The target is a plasmid maintenance system killer protein, and the sequence used here may be just one domain of it. The site is mostly helical. It mixes charged side chains, including lysine and aspartate, with greasy isoleucine, methionine and leucine. The binder is a nanobody of 113 residues.

Target sequence: MEIFYKTKKLAKVLNSSKLIDKNYGASANKLKIRLDDMAMADNLEILMGLPGRHHPLTGDRKGQFACDLEHPFRLIYEPANEPLPTDENNSLIYSEVTIVEIIEVKDYH

Starting nanobody: QVQLQESGGGLVQAGGSLRLSCAASGNDISIGARGWYRQAPGKEREFVAAISYSGYTKYADSVKGRFTISRDNAKNTVYLQMNSLKPEDTAVYYCASGLPTYWGQGTQVTVSS

The predicted pose of the binder on its target:
Amino acid sequence: MEIFYKTKKLAKVLNSSKLIDKNYGASANKLKIRLDDMAMADNLEILMGLPGRHHPLTGDRKGQFACDLEHPFRLIYEPANEPLPTDENNSLIYSEVTIVEIIEVKDYH
Amino acid sequence: QVQLQESGGGLVQAGGSLRLSCAASGNDISIGARGWYRQAPGKEREFVAAISYSGYTKYADSVKGRFTISRDNAKNTVYLQMNSLKPEDTAVYYCASGLPTYWGQGTQVTVSS
Repeated sequence: MEIFYKTKKLAKVLNSSKLIDKNYGASANKLKIRLDDMAMADNLEILMGLPGRHHPLTGDRKGQFACDLEHPFRLIYEPANEPLPTDENNSLIYSEVTIVEIIEVKDYH
Repeated sequence: QVQLQESGGGLVQAGGSLRLSCAASGNDISIGARGWYRQAPGKEREFVAAISYSGYTKYADSVKGRFTISRDNAKNTVYLQMNSLKPEDTAVYYCASGLPTYWGQGTQVTVSS
């Protein structure tokens, strides 16, 4: 899939193996694996079946997704196709999502 | 930096088999996805196959069922098993890493009719 980044800092860091190591410590290796899986997967439906417990979020983060890094950190991302591919009920069509945006790395206690 | 070393190319008759290897050396980037591309004379470089660190595989339609990609993460090595080779498979085969993309020097595969 095509990968966009919410901030210029995320784009700079996450496109550099060295900066990933420097900024993410113990999560660096899993973060590289998650980014490579995102790049390699053709769509979100495929990505959801790959390792890292990819799952949709609820509440204030409805429409966003998470996957695991080193506990307690997660990678947060969202579909970024314009327009978003939805069915007649406004439900996301996962197999038609081909673009994602990285939102943040977050600590979940 | 990642250094990629391809091996296993050569001359083979149609219907034959070859096994390509891509050994990675360098820093931790070796845990990234790895793929094979090929370029025939006068053509653009085309995707052949890729494998993620976690073992997810992708193939070009032209090689599905004939080629198998695999990896040995302990050896930082990716393999391309090429069976039922055809003259149209003749190309220089390049190994590539994930992000950032690094390329090997290529290995020649020639399939005679």

Every structure and binding effect here is computed, and none has been measured. Numbering runs sequentially along each chain, without an antibody numbering scheme. Each mutant is compared with the parent, meaning the best design so far.

At the start, the binder's CDR1 loop lies along target N29, K32, I33 and D36, with binder D28 forming a salt bridge to target K32 but sitting near the like charge of target D21. CDR2 covers target I33, M40, I46, L50 and P51, and binder K58 pairs with target D42.

Do I31->V and G32->H help or harm binding? They help greatly, by prediction. In CDR1, binder V31 keeps the isoleucine's contacts with target N29, K32 and I33. Binder G32 only grazed target D36, whereas histidine hydrogen-bonds to target S17 and D36 and rests against S17 and K32. Binder Y56 also picks up target A41. A polar ring filling the space beside a glycine is a plausible source of the gain, though neither substitution is tested alone. This mutant becomes the parent.

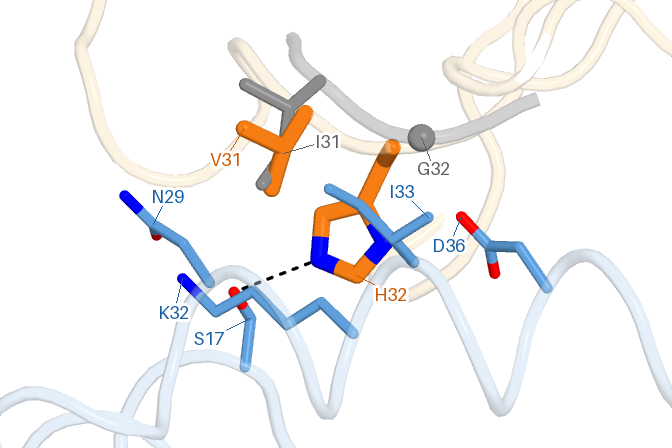
I31->V and G32->H beside target S17, N29, K32, I33 and D36, with old side chains gray, new ones orange and target residues blue. Throughout, dashed lines are the polar contacts of just the one model drawn; the text goes by what most predictions agree on, which may be fewer bonds.

Are S54->R, Y56->R, K58->R and L99->A likely to strengthen binding? No, they are predicted to weaken it severely. No reliable bound structure emerges, so only the old contacts can guide us. Binder S54 hydrogen-bonded to target D37, Y56 covered target M40, A41, I46 and L50, and K58 held M40 and D42, while L99 hardly reached the target. Crowding arginines over a largely greasy patch may be the trouble. The parent stays.

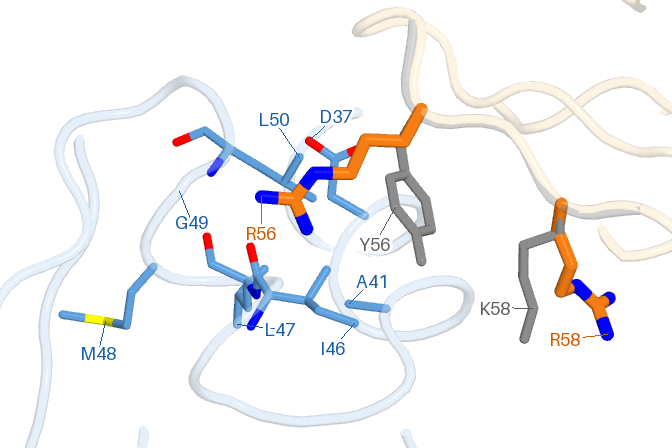
Y56->R and K58->R laid onto the parent's pose, near target D37, A41, I46 and L50.

So if I introduce L99->F, does binding go down? No, predicted binding goes up. The leucine in CDR3 only brushed target S17, but phenylalanine settles against target N15 and S16, probably because its broad ring reaches more surface. Binder H32 shifts its packing from target S17 to D36. F99 is carried forward.

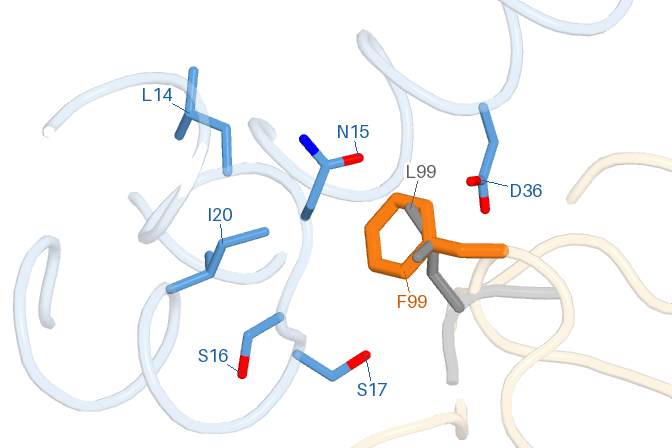
L99->F near target N15, S16, S17 and D36.

Does T57->A leave binding intact? Yes, essentially untouched in the model. Although binder position 57 sits between two interface residues in CDR2, neither threonine nor alanine makes lasting contact with the target. The parent keeps T57.

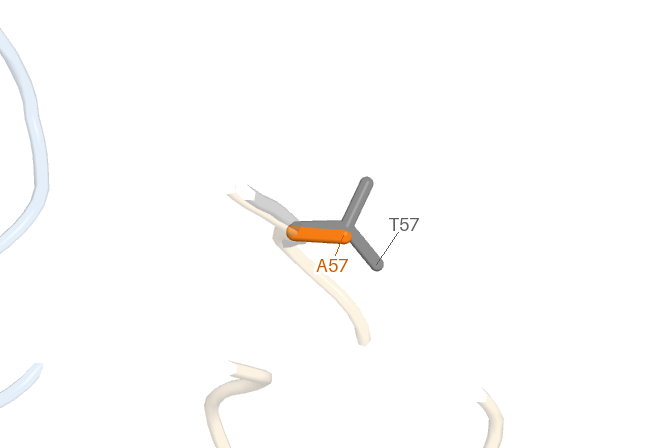
T57->A, with no target residue close enough to draw.

Should I expect V31->E and K58->F to boost binding? No, expect a steep decline. The mutant cannot be placed on the target with confidence. Glutamate brings charge to where valine touched target I33. Phenylalanine cannot reproduce the lysine's salt bridge to target D42 or its hydrogen bond to the M40 backbone. Either could be costly, and both are dropped.

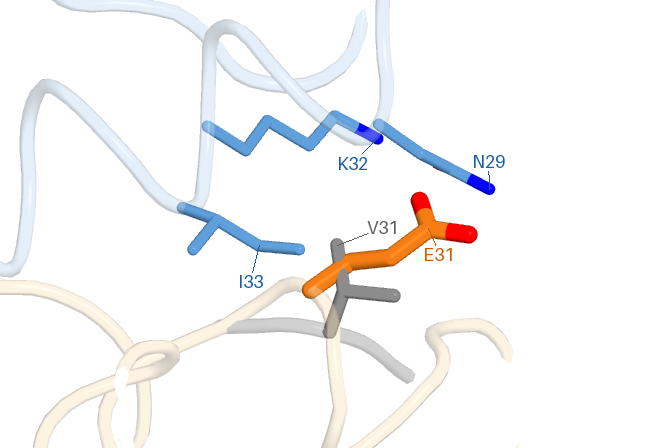
V31->E laid onto the parent's pose, beside target N29, K32 and I33.

Is binding better after I51->L, or not? It is predicted to be much worse. Both side chains make only glancing contact with target M40, and the losses appear over in CDR1. Binder D28 loses a backbone hydrogen bond to target K32, V31 loses contact with K32, and H32 loses its bond to target S17. Perhaps leucine's different branching disturbs the support beneath the loops. The parent is unchanged.

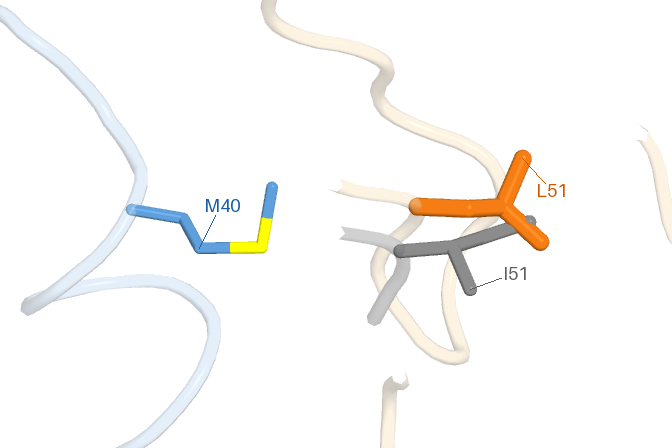
I51->L near target M40.

Does I51->V help or harm binding? Neither, really, according to the prediction. Valine skims target M40 just as isoleucine does. Both branch at the first side-chain carbon and leucine does not, which suggests that shape matters at this position. The parent keeps I51.

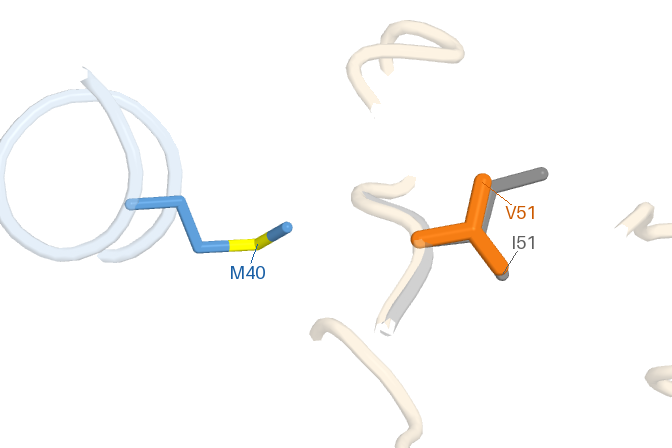
I51->V near target M40.

Is K58->H likely to strengthen binding? No, it probably weakens it a great deal. Histidine is shorter and mostly uncharged, and it scarcely reaches target M40 and D42, which lysine held by a hydrogen bond and a salt bridge. The binder shifts, and its V31 leaves target N29 and I33. New salt bridges, from binder D28 to target K32 and binder R34 to target D36, evidently do not compensate. K58 stays.

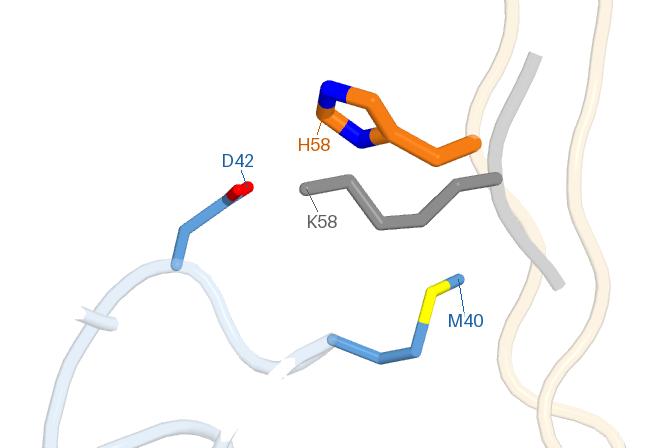
K58->H beside target M40 and D42.

So if I introduce V31->N, does binding go down? Yes, it drops in the model. Asparagine still touches target N29 and I33 but loses K32. A polar amide is probably a poorer partner than valine for the hydrocarbon stem of that lysine. V31 stays.

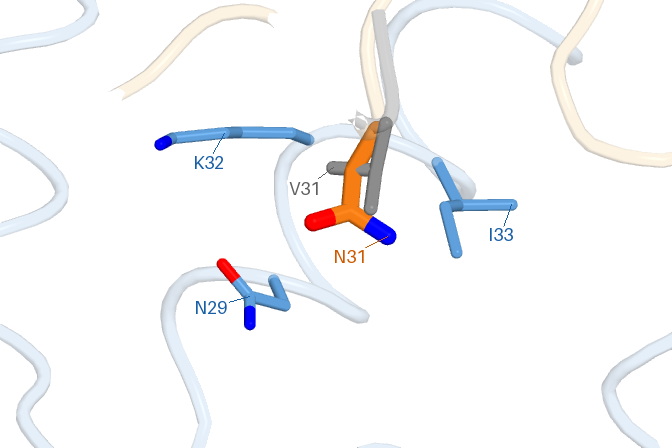
V31->N beside target N29, K32 and I33.

Does Y53->I leave binding intact? No, it is predicted to impair binding badly. Isoleucine still contacts target I33, but binder D28 loses its backbone bond to target K32, and binder H32 lets go of target S17 and K32. The tyrosine ring may help seat neighboring CDR1 in a way that a smaller greasy side chain cannot. Y53 stays.

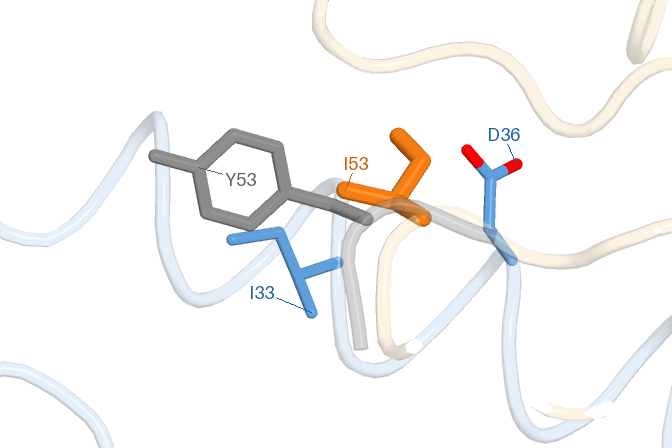
Y53->I near target I33 and D36.

Should I expect V31->T, H32->S, A33->R and Y56->F to boost binding? No, expect a large decline. There is no trustworthy complex to inspect. Serine likely lacks the histidine's reach to target S17 and D36, and arginine may not fit where binder A33 lay close against D36. Threonine adds polarity beside target I33, and phenylalanine removes the tyrosine's hydroxyl. The blame cannot be divided, and none is kept.

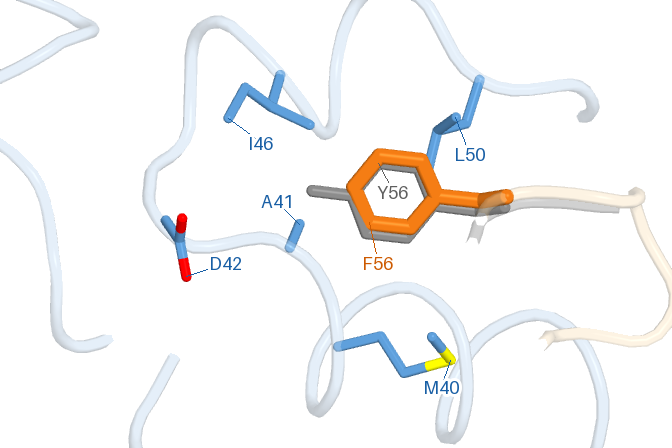
Y56->F laid out near target M40, A41, D42, I46 and L50.

Is binding better after V31->I, S52->K, K58->D and F99->W, or not? It is far worse by prediction, and the binding position is uncertain. Aspartate at binder 58 would face the like charge of target D42. Lysine replaces a compact serine that bonded to target D37, while isoleucine and tryptophan add bulk at existing contacts. Repulsion is a reasonable suspect, but it is not isolated here. The parent stands.

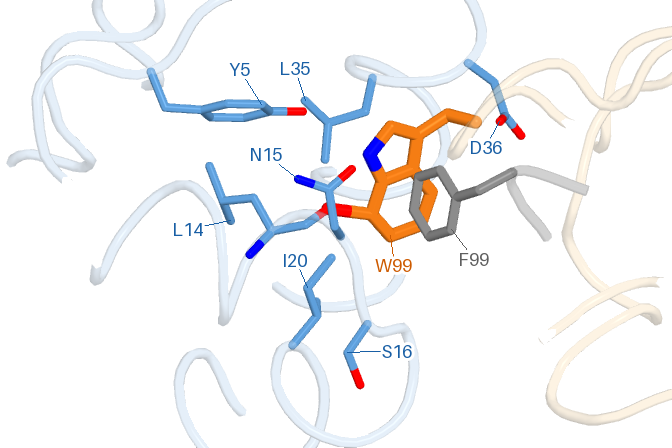
F99->W near target L14, N15, S16 and D36.

Do S52->T and G98->K help or harm binding? Neither, as modelled. Threonine in CDR2 keeps the serine's hydrogen bond to target D37 and its contact with M40, and adds some packing against D37. In CDR3, the glycine barely met target S17 and the lysine finds no steady partner. The parent is retained.

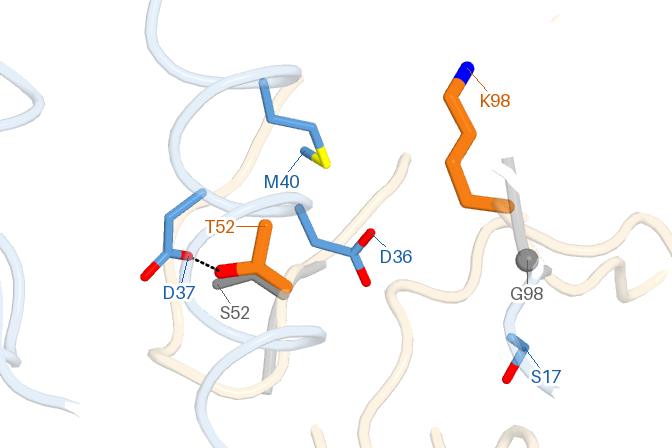
S52->T and G98->K near target S17, D36, D37 and M40.

Are N27->Q, V31->T, A33->K and S54->H likely to strengthen binding? No, they probably weaken it sharply. The model finds no convincing placement. Binder N27 was marginal to the interface, but V31 touched target I33, A33 hugged target D36, and S54 bonded to target D37. Lysine opposite an aspartate looks attractive, yet there may be no room for it at position 33. All four are dropped.

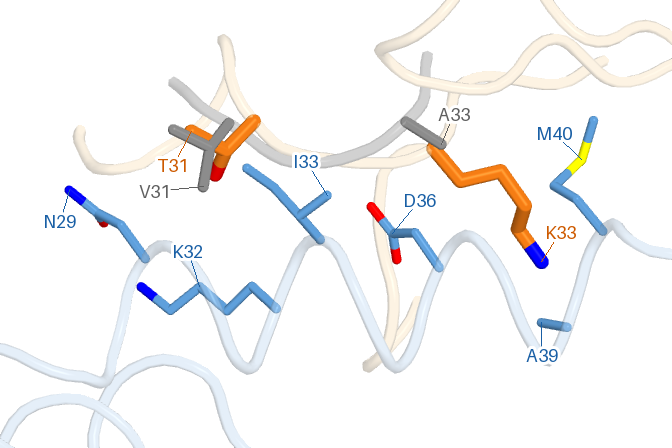
V31->T and A33->K near target N29, K32, I33 and D36.

So if I introduce Y56->W and F99->T, does binding go down? Yes, predicted binding drops a long way. Tryptophan keeps the tyrosine's contacts and hydrogen-bonds to target D37, but binder S52 and S54 lose their own bonds to D37, and S54 leaves target P51. Threonine gives up the ring's contacts with target N15 and S16 for hydrogen bonds to D36. The new bonds seem not to repay what is displaced, and the parent remains.

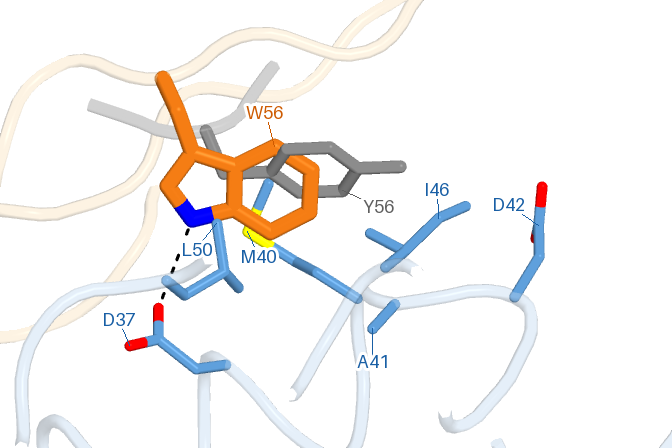
Y56->W near target D37, M40, A41, I46 and L50.

Do D28->Y, S52->T, G98->K and P100->G leave binding intact? Yes, and they are predicted to improve it. Binder Y28 keeps the backbone bond to target K32 and adds contact with K18. T52 again holds target D37 and M40, and K98 now bonds to the backbone of target N15. Position 100 has no lasting contact before or after, but binder F99 moves from target N15 and S16 onto D36, A39 and M40. Since S52->T and G98->K were neutral as a pair, the gain may depend on the new ring at 28, a more flexible CDR3, or the whole combination. All four are kept.

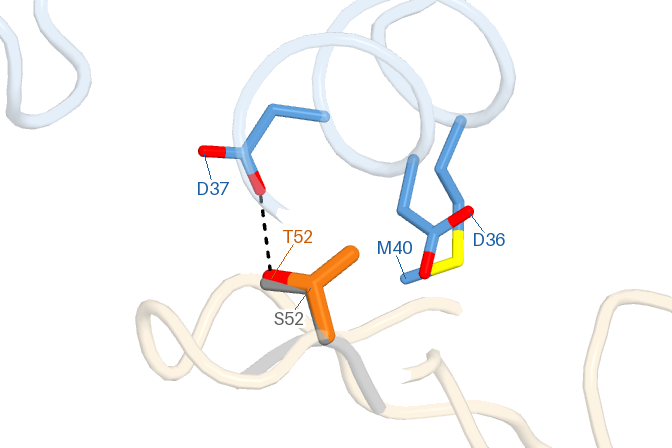
S52->T beside target D36, D37 and M40.

That last mutant is the best design overall, with a confidently modelled interface and far better predicted binding than the start. It carries D28->Y, I31->V, G32->H, S52->T, G98->K, L99->F and P100->G.

Final nanobody: QVQLQESGGGLVQAGGSLRLSCAASGNYISVHARGWYRQAPGKEREFVAAITYSGYTKYADSVKGRFTISRDNAKNTVYLQMNSLKPEDTAVYYCASKFGTYWGQGTQVTVSS

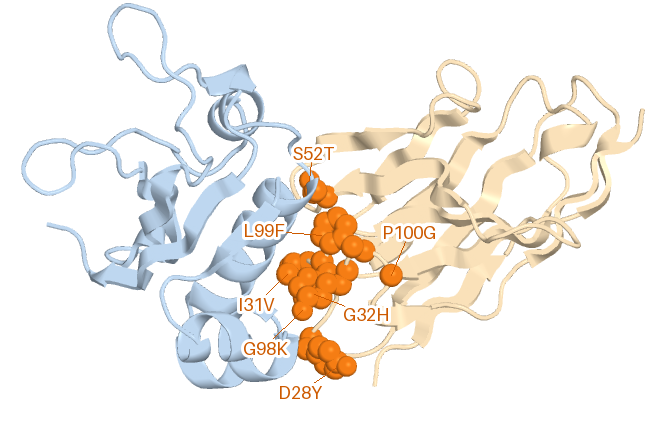
The final complex, with the target pale blue, the binder pale orange and side chains that differ from the start as orange spheres.

So what does this target want from a binder? In CDR1, the predictions favor a compact nonpolar residue at 31 against target K32 and I33, and a histidine at 32 linking target S17 and D36. Alanine at 33 sits close to D36, and longer replacements appear only in much weaker mutants with several changes. In CDR2, they favor isoleucine or valine at 51, small hydroxyl side chains at 52 and 54 for target D37, tyrosines at 53 and 56 over the greasy surface, and lysine at 58 for target D42 and the M40 backbone. In CDR3, they favor phenylalanine at 99. Y28, K98 and G100 have support only as part of a group.

The predictions argue against asparagine at 31, leucine at 51, isoleucine at 53 and histidine at 58. More tentatively, they warn against crowding long charged side chains into the interface, or trading established contacts for new hydrogen bonds.